# Mutating a minibinder against a Lysinibacillus YozE SAM-like domain

The starting design was a 64-residue minibinder with two helices joined by a long loop, set against a YozE SAM-like domain-containing protein from Lysinibacillus. All structures and binding changes described here were computed, not observed in an experiment.

Target sequence: MTFKQWLKQYVNDDSPIGDLARDNELDPYFPNTNSYNKMYDYLLSQNASYLCLQSFEKAWHLYKNGGIKMSFKNWLVNSSDYSKYGWLTVDIENDKTFPNTNNYFEMFNYLVKNNAGEMSKRLFKEAWEEYNN

Starting binder: SNEEILKDLQAQFKALKQYLAKVKKALGGPYQVMDEKYQPDLDRLQYLQSEIKKYRRIVAKERQ

The binder's helices lay over target Tyr82 and Trp87, with salt bridges from binder Lys17 and Lys24 to target Glu93 and Asp91. From the loop, binder Tyr31 reached in among target Leu88, Ile92, Leu111 and Ala116. Each candidate was compared with the parent sequence, meaning the best design up to that point.

## F13L/Y38R/Q46S

Binder Phe13 and Gln46 rested on target Tyr82, with Gln46 also hydrogen-bonding to its backbone, and binder Tyr38 lay against target Trp87. Assessed with these mutations, the binder was predicted to underperform the parent sequence. No reliable pose emerged, though losing two aromatic rings may have weakened the packing.

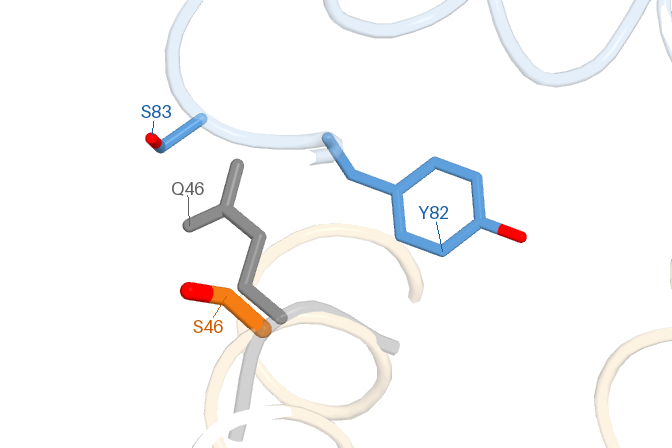
Q46S, overlaid on the earlier pose, near target Tyr82 and Ser83, with the old side chain gray, the new one orange and target residues blue. Dashes in these pictures mark polar contacts in a single prediction; the text counts only contacts that most of the models share.

## F13W/L20H/Y31N

Binder Phe13 touched target Tyr82, Leu20 touched target Trp87, and Tyr31 both filled its pocket and hydrogen-bonded to target Asp95. With these mutations, the binder ranked far below the parent sequence in predicted binding. Its placement was uncertain. Asparagine is probably too small and polar for the tyrosine's pocket, but it was not tested alone.

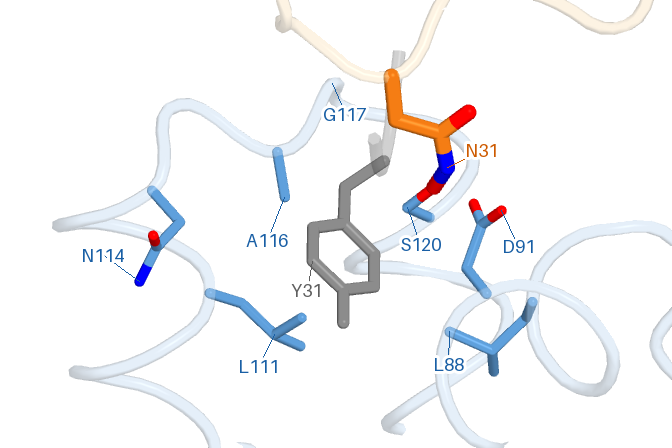
Y31N among target Leu88, Asp91, Leu111 and Ala116.

## P30D/Q32I/L42A

Binder Pro30 sat against target Asp91, Gln32 hydrogen-bonded to the backbone of target Asn114 and Asn115, and Leu42 covered target Gly86 and Trp87. When these mutations went in, predicted affinity fell. The pose was unresolved; an acid beside target Asp91, lost hydrogen bonds and thinner packing were all possible causes.

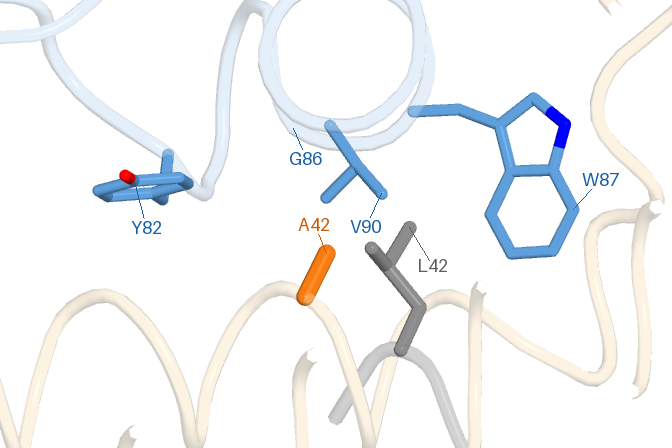
L42A near target Tyr82, Gly86, Trp87 and Val90.

## L20I/Q32L/M34K

Binder Leu20 and Met34 both leaned on target Trp87, while Gln32 bonded to the target's backbone. After these mutations, the binder was expected to bind far more loosely. No dependable structure was available to explain why, although a leucine side chain cannot form glutamine's hydrogen bonds.

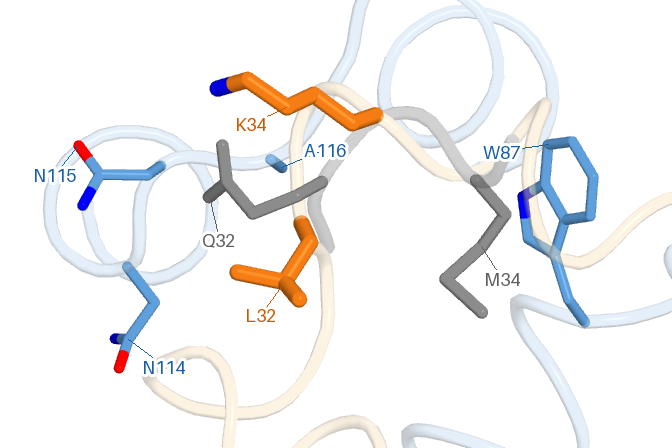
Q32L/M34K near target Trp87, Asn114 and Asn115.

## A21Y/Y38P/L42A

Binder Ala21 only grazed target Asn94, whereas Tyr38 and Leu42 both contacted target Trp87. This candidate was predicted to perform far worse than the parent sequence. Its binding mode was unclear, but proline and alanine would leave less surface to cover the tryptophan.

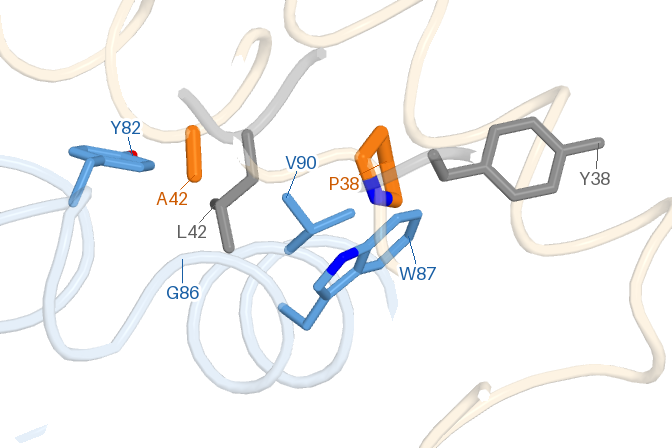
L42A/Y38P near target Gly86 and Trp87.

## K24V/P30N/K53Y

Binder Lys24 and Pro30 both met target Asp91, the lysine through a salt bridge, and Lys53 had no lasting target contact. With these mutations, the binder was predicted to rank far below the parent sequence. No trustworthy pose was obtained. Helices tolerate valine poorly and proline stiffens loops, so the binder's own shape may have suffered.

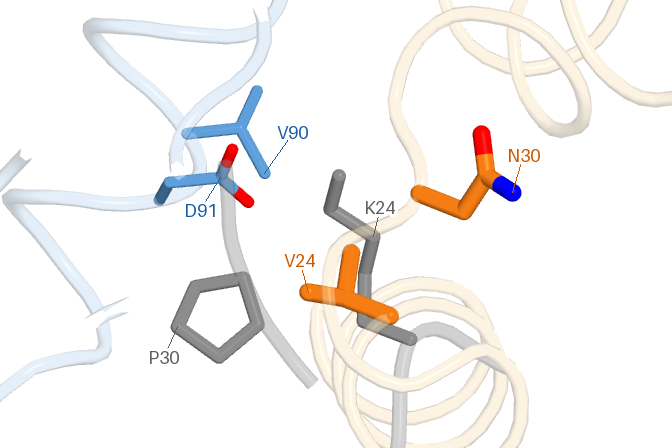
K24V/P30N, overlaid on the earlier pose, near target Val90 and Asp91.

## D8I/L42F/Q46N

Binder Asp8 made no steady contact, Leu42 covered target Gly86 and Trp87, and Gln46 met target Tyr82 and Ser83. When these mutations went in, predicted affinity roughly held, and the parent sequence stayed. Binder Ile8 remained uninvolved, Phe42 covered the same residues, and Asn46 hydrogen-bonded to target Asp81 in place of the Tyr82 backbone. Hydrogen bonds appeared elsewhere while binder Leu20 left target Trp87, so gains and losses may have cancelled.

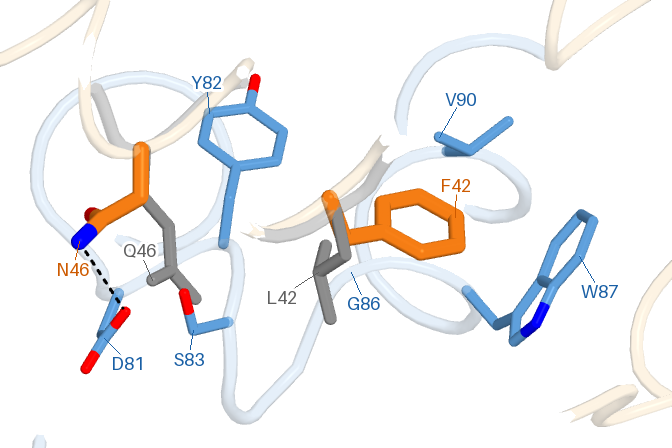
L42F/Q46N near target Asp81, Tyr82, Gly86 and Trp87.

## R57N

Binder Arg57, in the second helix, had no persistent contact with the target. After R57N, the binder was expected to bind about as before, and the mutation was not kept. The asparagine made no steady contact either, which probably explained the indifference.

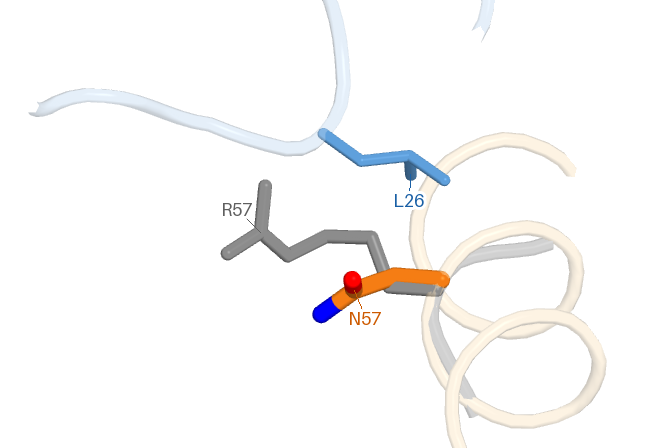
R57N shown with target Leu26.

## K24M

Binder Lys24, in the first helix, formed a salt bridge with target Asp91. Assessed with K24M, the binder was predicted to outperform the parent sequence, and it became the new parent. The methionine lay across target Trp87, Val90 and Asp91, and binder Gln39 and Asp43 gained hydrogen bonds to target Ser83. An exposed salt bridge competes with water, so covering nonpolar surface with a flexible, unbranched side chain was plausibly worth more.

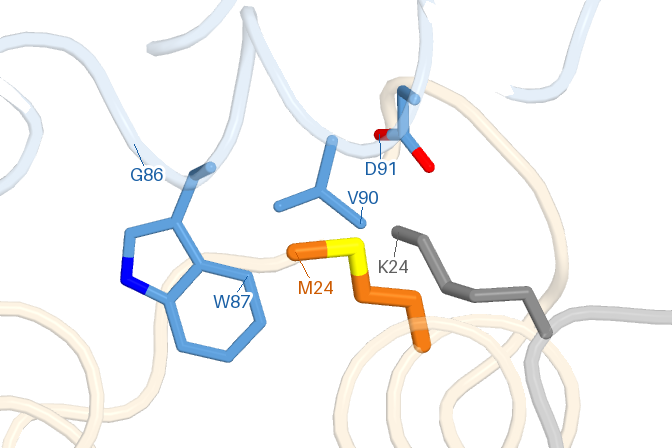
K24M against target Trp87, Val90 and Asp91.

## M24K/M34P/K61R

Binder Met24 lay on target Trp87, Val90 and Asp91, Met34 touched target Trp87 and Ser120, and Lys61 had no steady partner. With these mutations, the binder ranked below the parent sequence in computed binding. The pose shifted, binder Lys24 regained its salt bridge without covering target Val90, and Pro34 kept only target Trp87. Undoing K24M probably contributed.

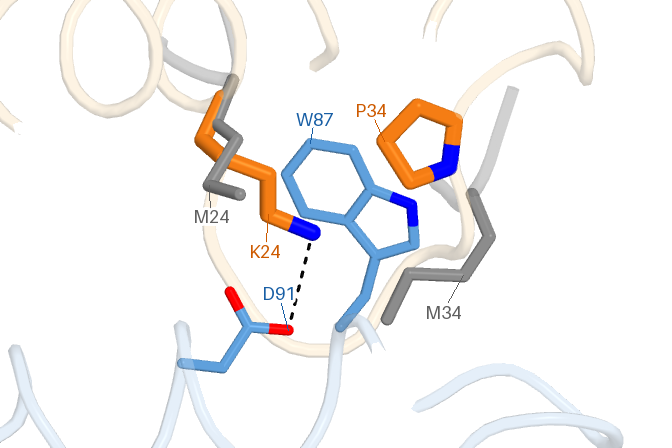
M24K/M34P near target Trp87 and Asp91.

## M34Q/L42P/K61R

Binder Met34 and Leu42 both bore on target Trp87, while Lys61 was unengaged. When these mutations went in, predicted affinity fell sharply. In a shifted pose, binder Gln34 only brushed target Gly117 to Met119, and Pro42 touched target Ser83 instead. Proline may have distorted the second helix, and a salt bridge from binder Arg61 to target Asp41 evidently did not compensate.

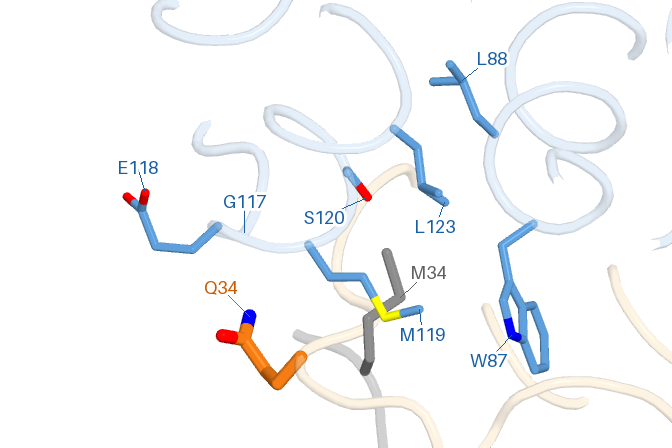
M34Q near target Trp87, Gly117, Glu118 and Met119.

## Q32K/M34E/Q49R

Binder Gln32 bonded to the backbone of target Asn115, and Met34 touched target Trp87 and Ser120. Binder Gln49 rested on target Tyr82 and bonded to the Asn78 backbone. After these mutations, the binder was predicted to bind tighter, and all three were carried forward.

Binder Lys32 kept its predecessor's bond. Binder Glu34 hydrogen-bonded to the backbone of target Glu118 and Met119, at the start of a helix, where free amide groups suit a negative charge. Binder Arg49 reached the backbone of target Val77, Asn78 and Ser80, at a helix end whose carbonyls suit a positive charge. Either or both could have driven the gain.

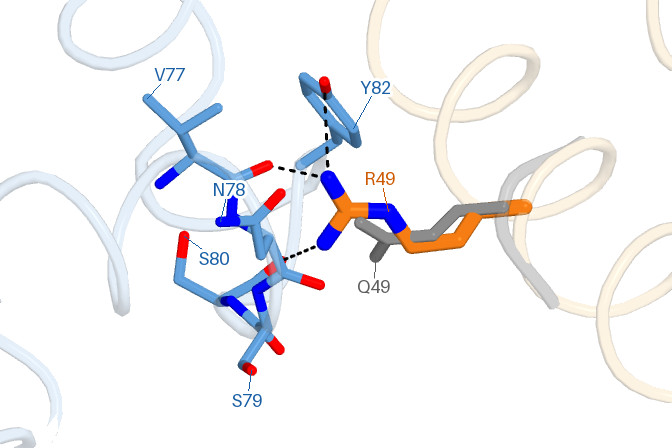
Q49R beside target Val77, Asn78, Ser80 and Tyr82.

## K17M/L20I/K32E

Binder Lys17 paired with target Glu93, Leu20 touched target Trp87 and Val90, and Lys32 bonded to the backbone of target Asn115. This candidate was predicted to fall far short of the parent sequence. Binder Met17 gained packing but gave up the salt bridge, Ile20 lost target Trp87, and Glu32 lost the hydrogen bond. Exchanging lysine for methionine was thus no general recipe, and the lost positive charge may have mattered on this acidic surface.

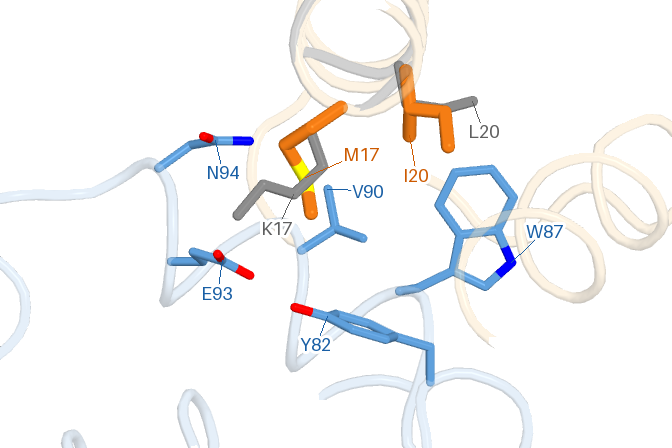
K17M/L20I near target Tyr82, Trp87, Val90 and Glu93.

## Q39N/L42F/Q46D

Binder Gln39 bonded to the backbone of target Ser83, Leu42 covered target Gly86 and Trp87, and Gln46 touched target Asp81 and bonded to the Tyr82 backbone. With these mutations, the binder was predicted to rank above the parent sequence, which it replaced.

Binder Asn39 only skimmed target Trp87, but Phe42 spread across target Tyr82, Gly86, Trp87 and Val90. Binder Asp46 bonded to the backbone of target Tyr82 and Ser83 and to the serine hydroxyl, apparently offsetting the like charge of nearby target Asp81. L42F had earlier appeared in a neutral candidate, so any benefit from it may have depended on its neighbours.

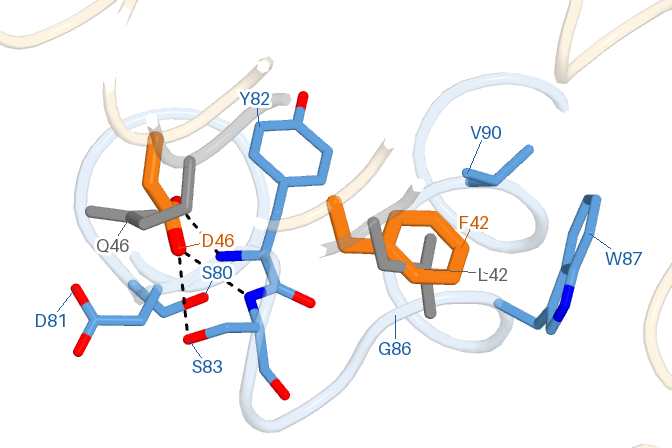
Q46D/L42F against target Asp81, Tyr82, Ser83, Trp87 and Val90.

## V23F/Y31S/E34Y

Binder Val23 touched target Trp87, Tyr31 filled its pocket, and Glu34 bonded to target Glu118, Met119 and Ser120. When these mutations went in, predicted affinity dropped steeply. The pose moved, with binder Phe23 still on target Trp87 and Ser31 making no lasting contact. Binder Tyr34 found target Trp87, Leu88 and Asp91, but this apparently could not repay the vacated pocket and the glutamate's lost bonds.

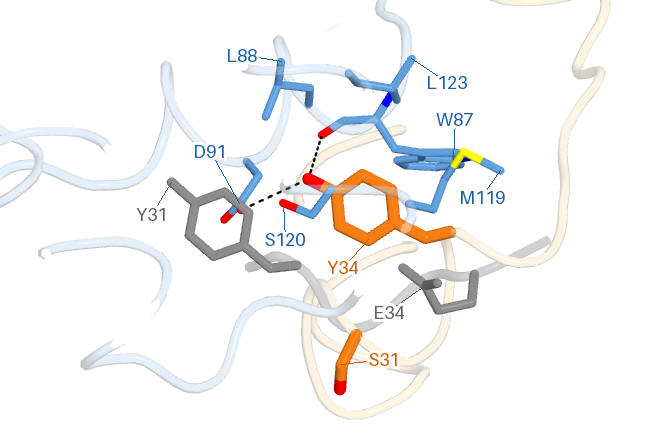
E34Y/Y31S near target Trp87, Leu88, Asp91 and Ser120.

## E34R

Binder Glu34 hydrogen-bonded to the backbone of target Glu118 and Met119, and to Ser120. After E34R, the binder was predicted to bind more loosely. The arginine turned to target Trp87 and formed a salt bridge with Asp91. As a single mutation, this gave the clearest evidence that capping the target helix was worth more than that alternative charge pair.

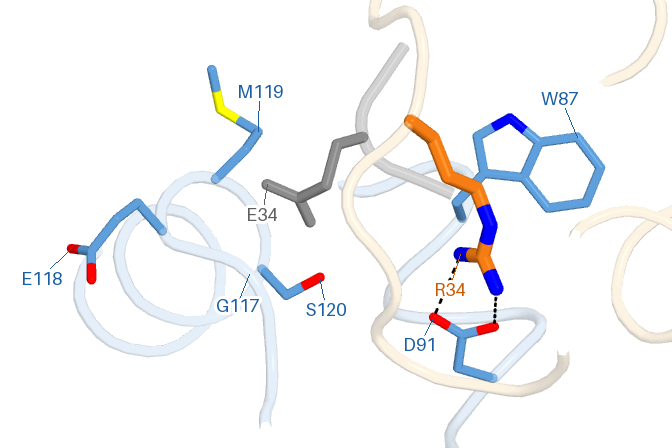
E34R near target Trp87, Asp91, Glu118 and Met119.

## E34L/D35N/E36S

Binder Glu34 capped the target helix, Asp35 grazed target Trp87 and Met119, and Glu36 touched target Met119 and paired with Arg122. This candidate was predicted to perform far below the parent sequence. Binder Asn35 settled on target Met119 and Leu123, but Leu34 hardly reached the target and Ser36 disengaged. Losing both the cap and the salt bridge was the probable cost.

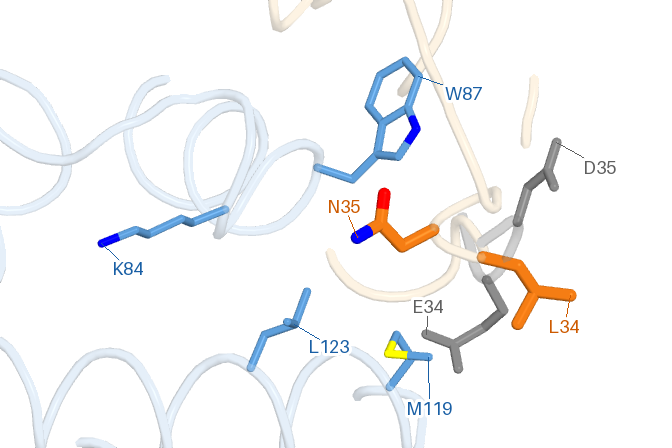
E34L/D35N near target Trp87, Met119 and Leu123.

## Y31M/E34Q/F42Y

Binder Tyr31 occupied its pocket, Glu34 held the helix start, and Phe42 covered the patch around target Trp87. With these mutations, the binder ranked far below the parent sequence in predicted binding. No credible pose resulted, so blame could not be assigned. The changes removed a ring and its hydroxyl, neutralised the cap, and added a hydroxyl at a largely nonpolar patch.

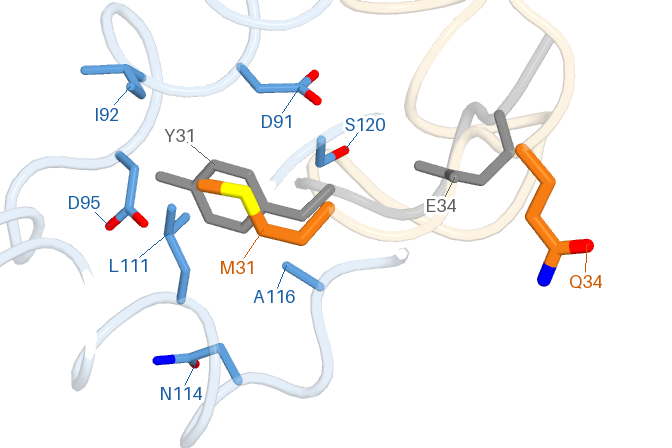
Y31M/E34Q near target Ile92, Asp95, Leu111 and Ser120.

## E36D/D43S/R49V

Binder Glu36 paired with target Arg122, Asp43 lightly touched target Ser83, and Arg49 bonded to the backbone of target Val77 and Ser80. When these mutations went in, predicted affinity fell greatly. Binder Asp36 kept the charge but lost contact, suggesting that length mattered. Binder Ser43 changed little, while Val49 touched target Ser80 and Tyr82 without the arginine's hydrogen bonds.

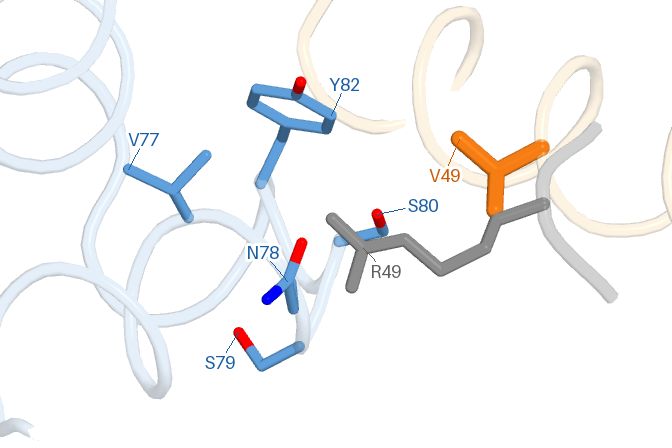
R49V near target Val77, Asn78, Ser80 and Tyr82.

## The resulting design

The best design carried K24M/Q32K/M34E/Q39N/L42F/Q46D/Q49R. It was predicted to bind far better than the starting design, and its interface was modelled with confidence.

Final binder: SNEEILKDLQAQFKALKQYLAKVMKALGGPYKVEDEKYNPDFDRLDYLRSEIKKYRRIVAKERQ

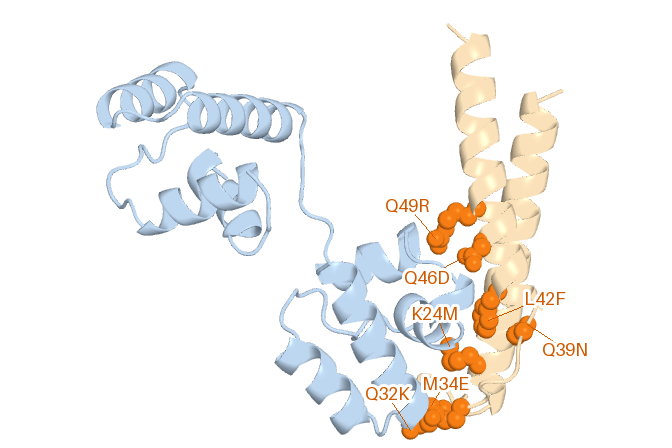
The final complex, with the target pale blue, the binder pale orange and side chains that differ from the start as orange spheres.

## What the target wants

The predictions favored a nonpolar cover for target Tyr82, Trp87 and Val90, supplied by binder Phe13, Leu20, Val23, Met24, Val33, Phe42 and Leu45. They also favored tyrosine at binder position 31, with its ring in the pocket and a hydrogen bond to target Asp95. Every candidate that replaced it fared far worse, though always alongside other mutations.

Around that core, the favored side chains matched the target's exposed backbone: acids at binder positions 34 and 46, arginine at 49, and a long hydrogen-bond donor at 32. Binder Lys17 and Glu36 added salt bridges to target Glu93 and Arg122. Only methionine over lysine at 24 and glutamate over arginine at 34 were preferences established by single mutations.

The predictions argued against shrinking binder residue 31, putting alanine or proline at 42, removing the negative charge at 34, and shortening the side chains at 36 and 49. Changing binder position 57, which had no steady contact, offered no predicted gain.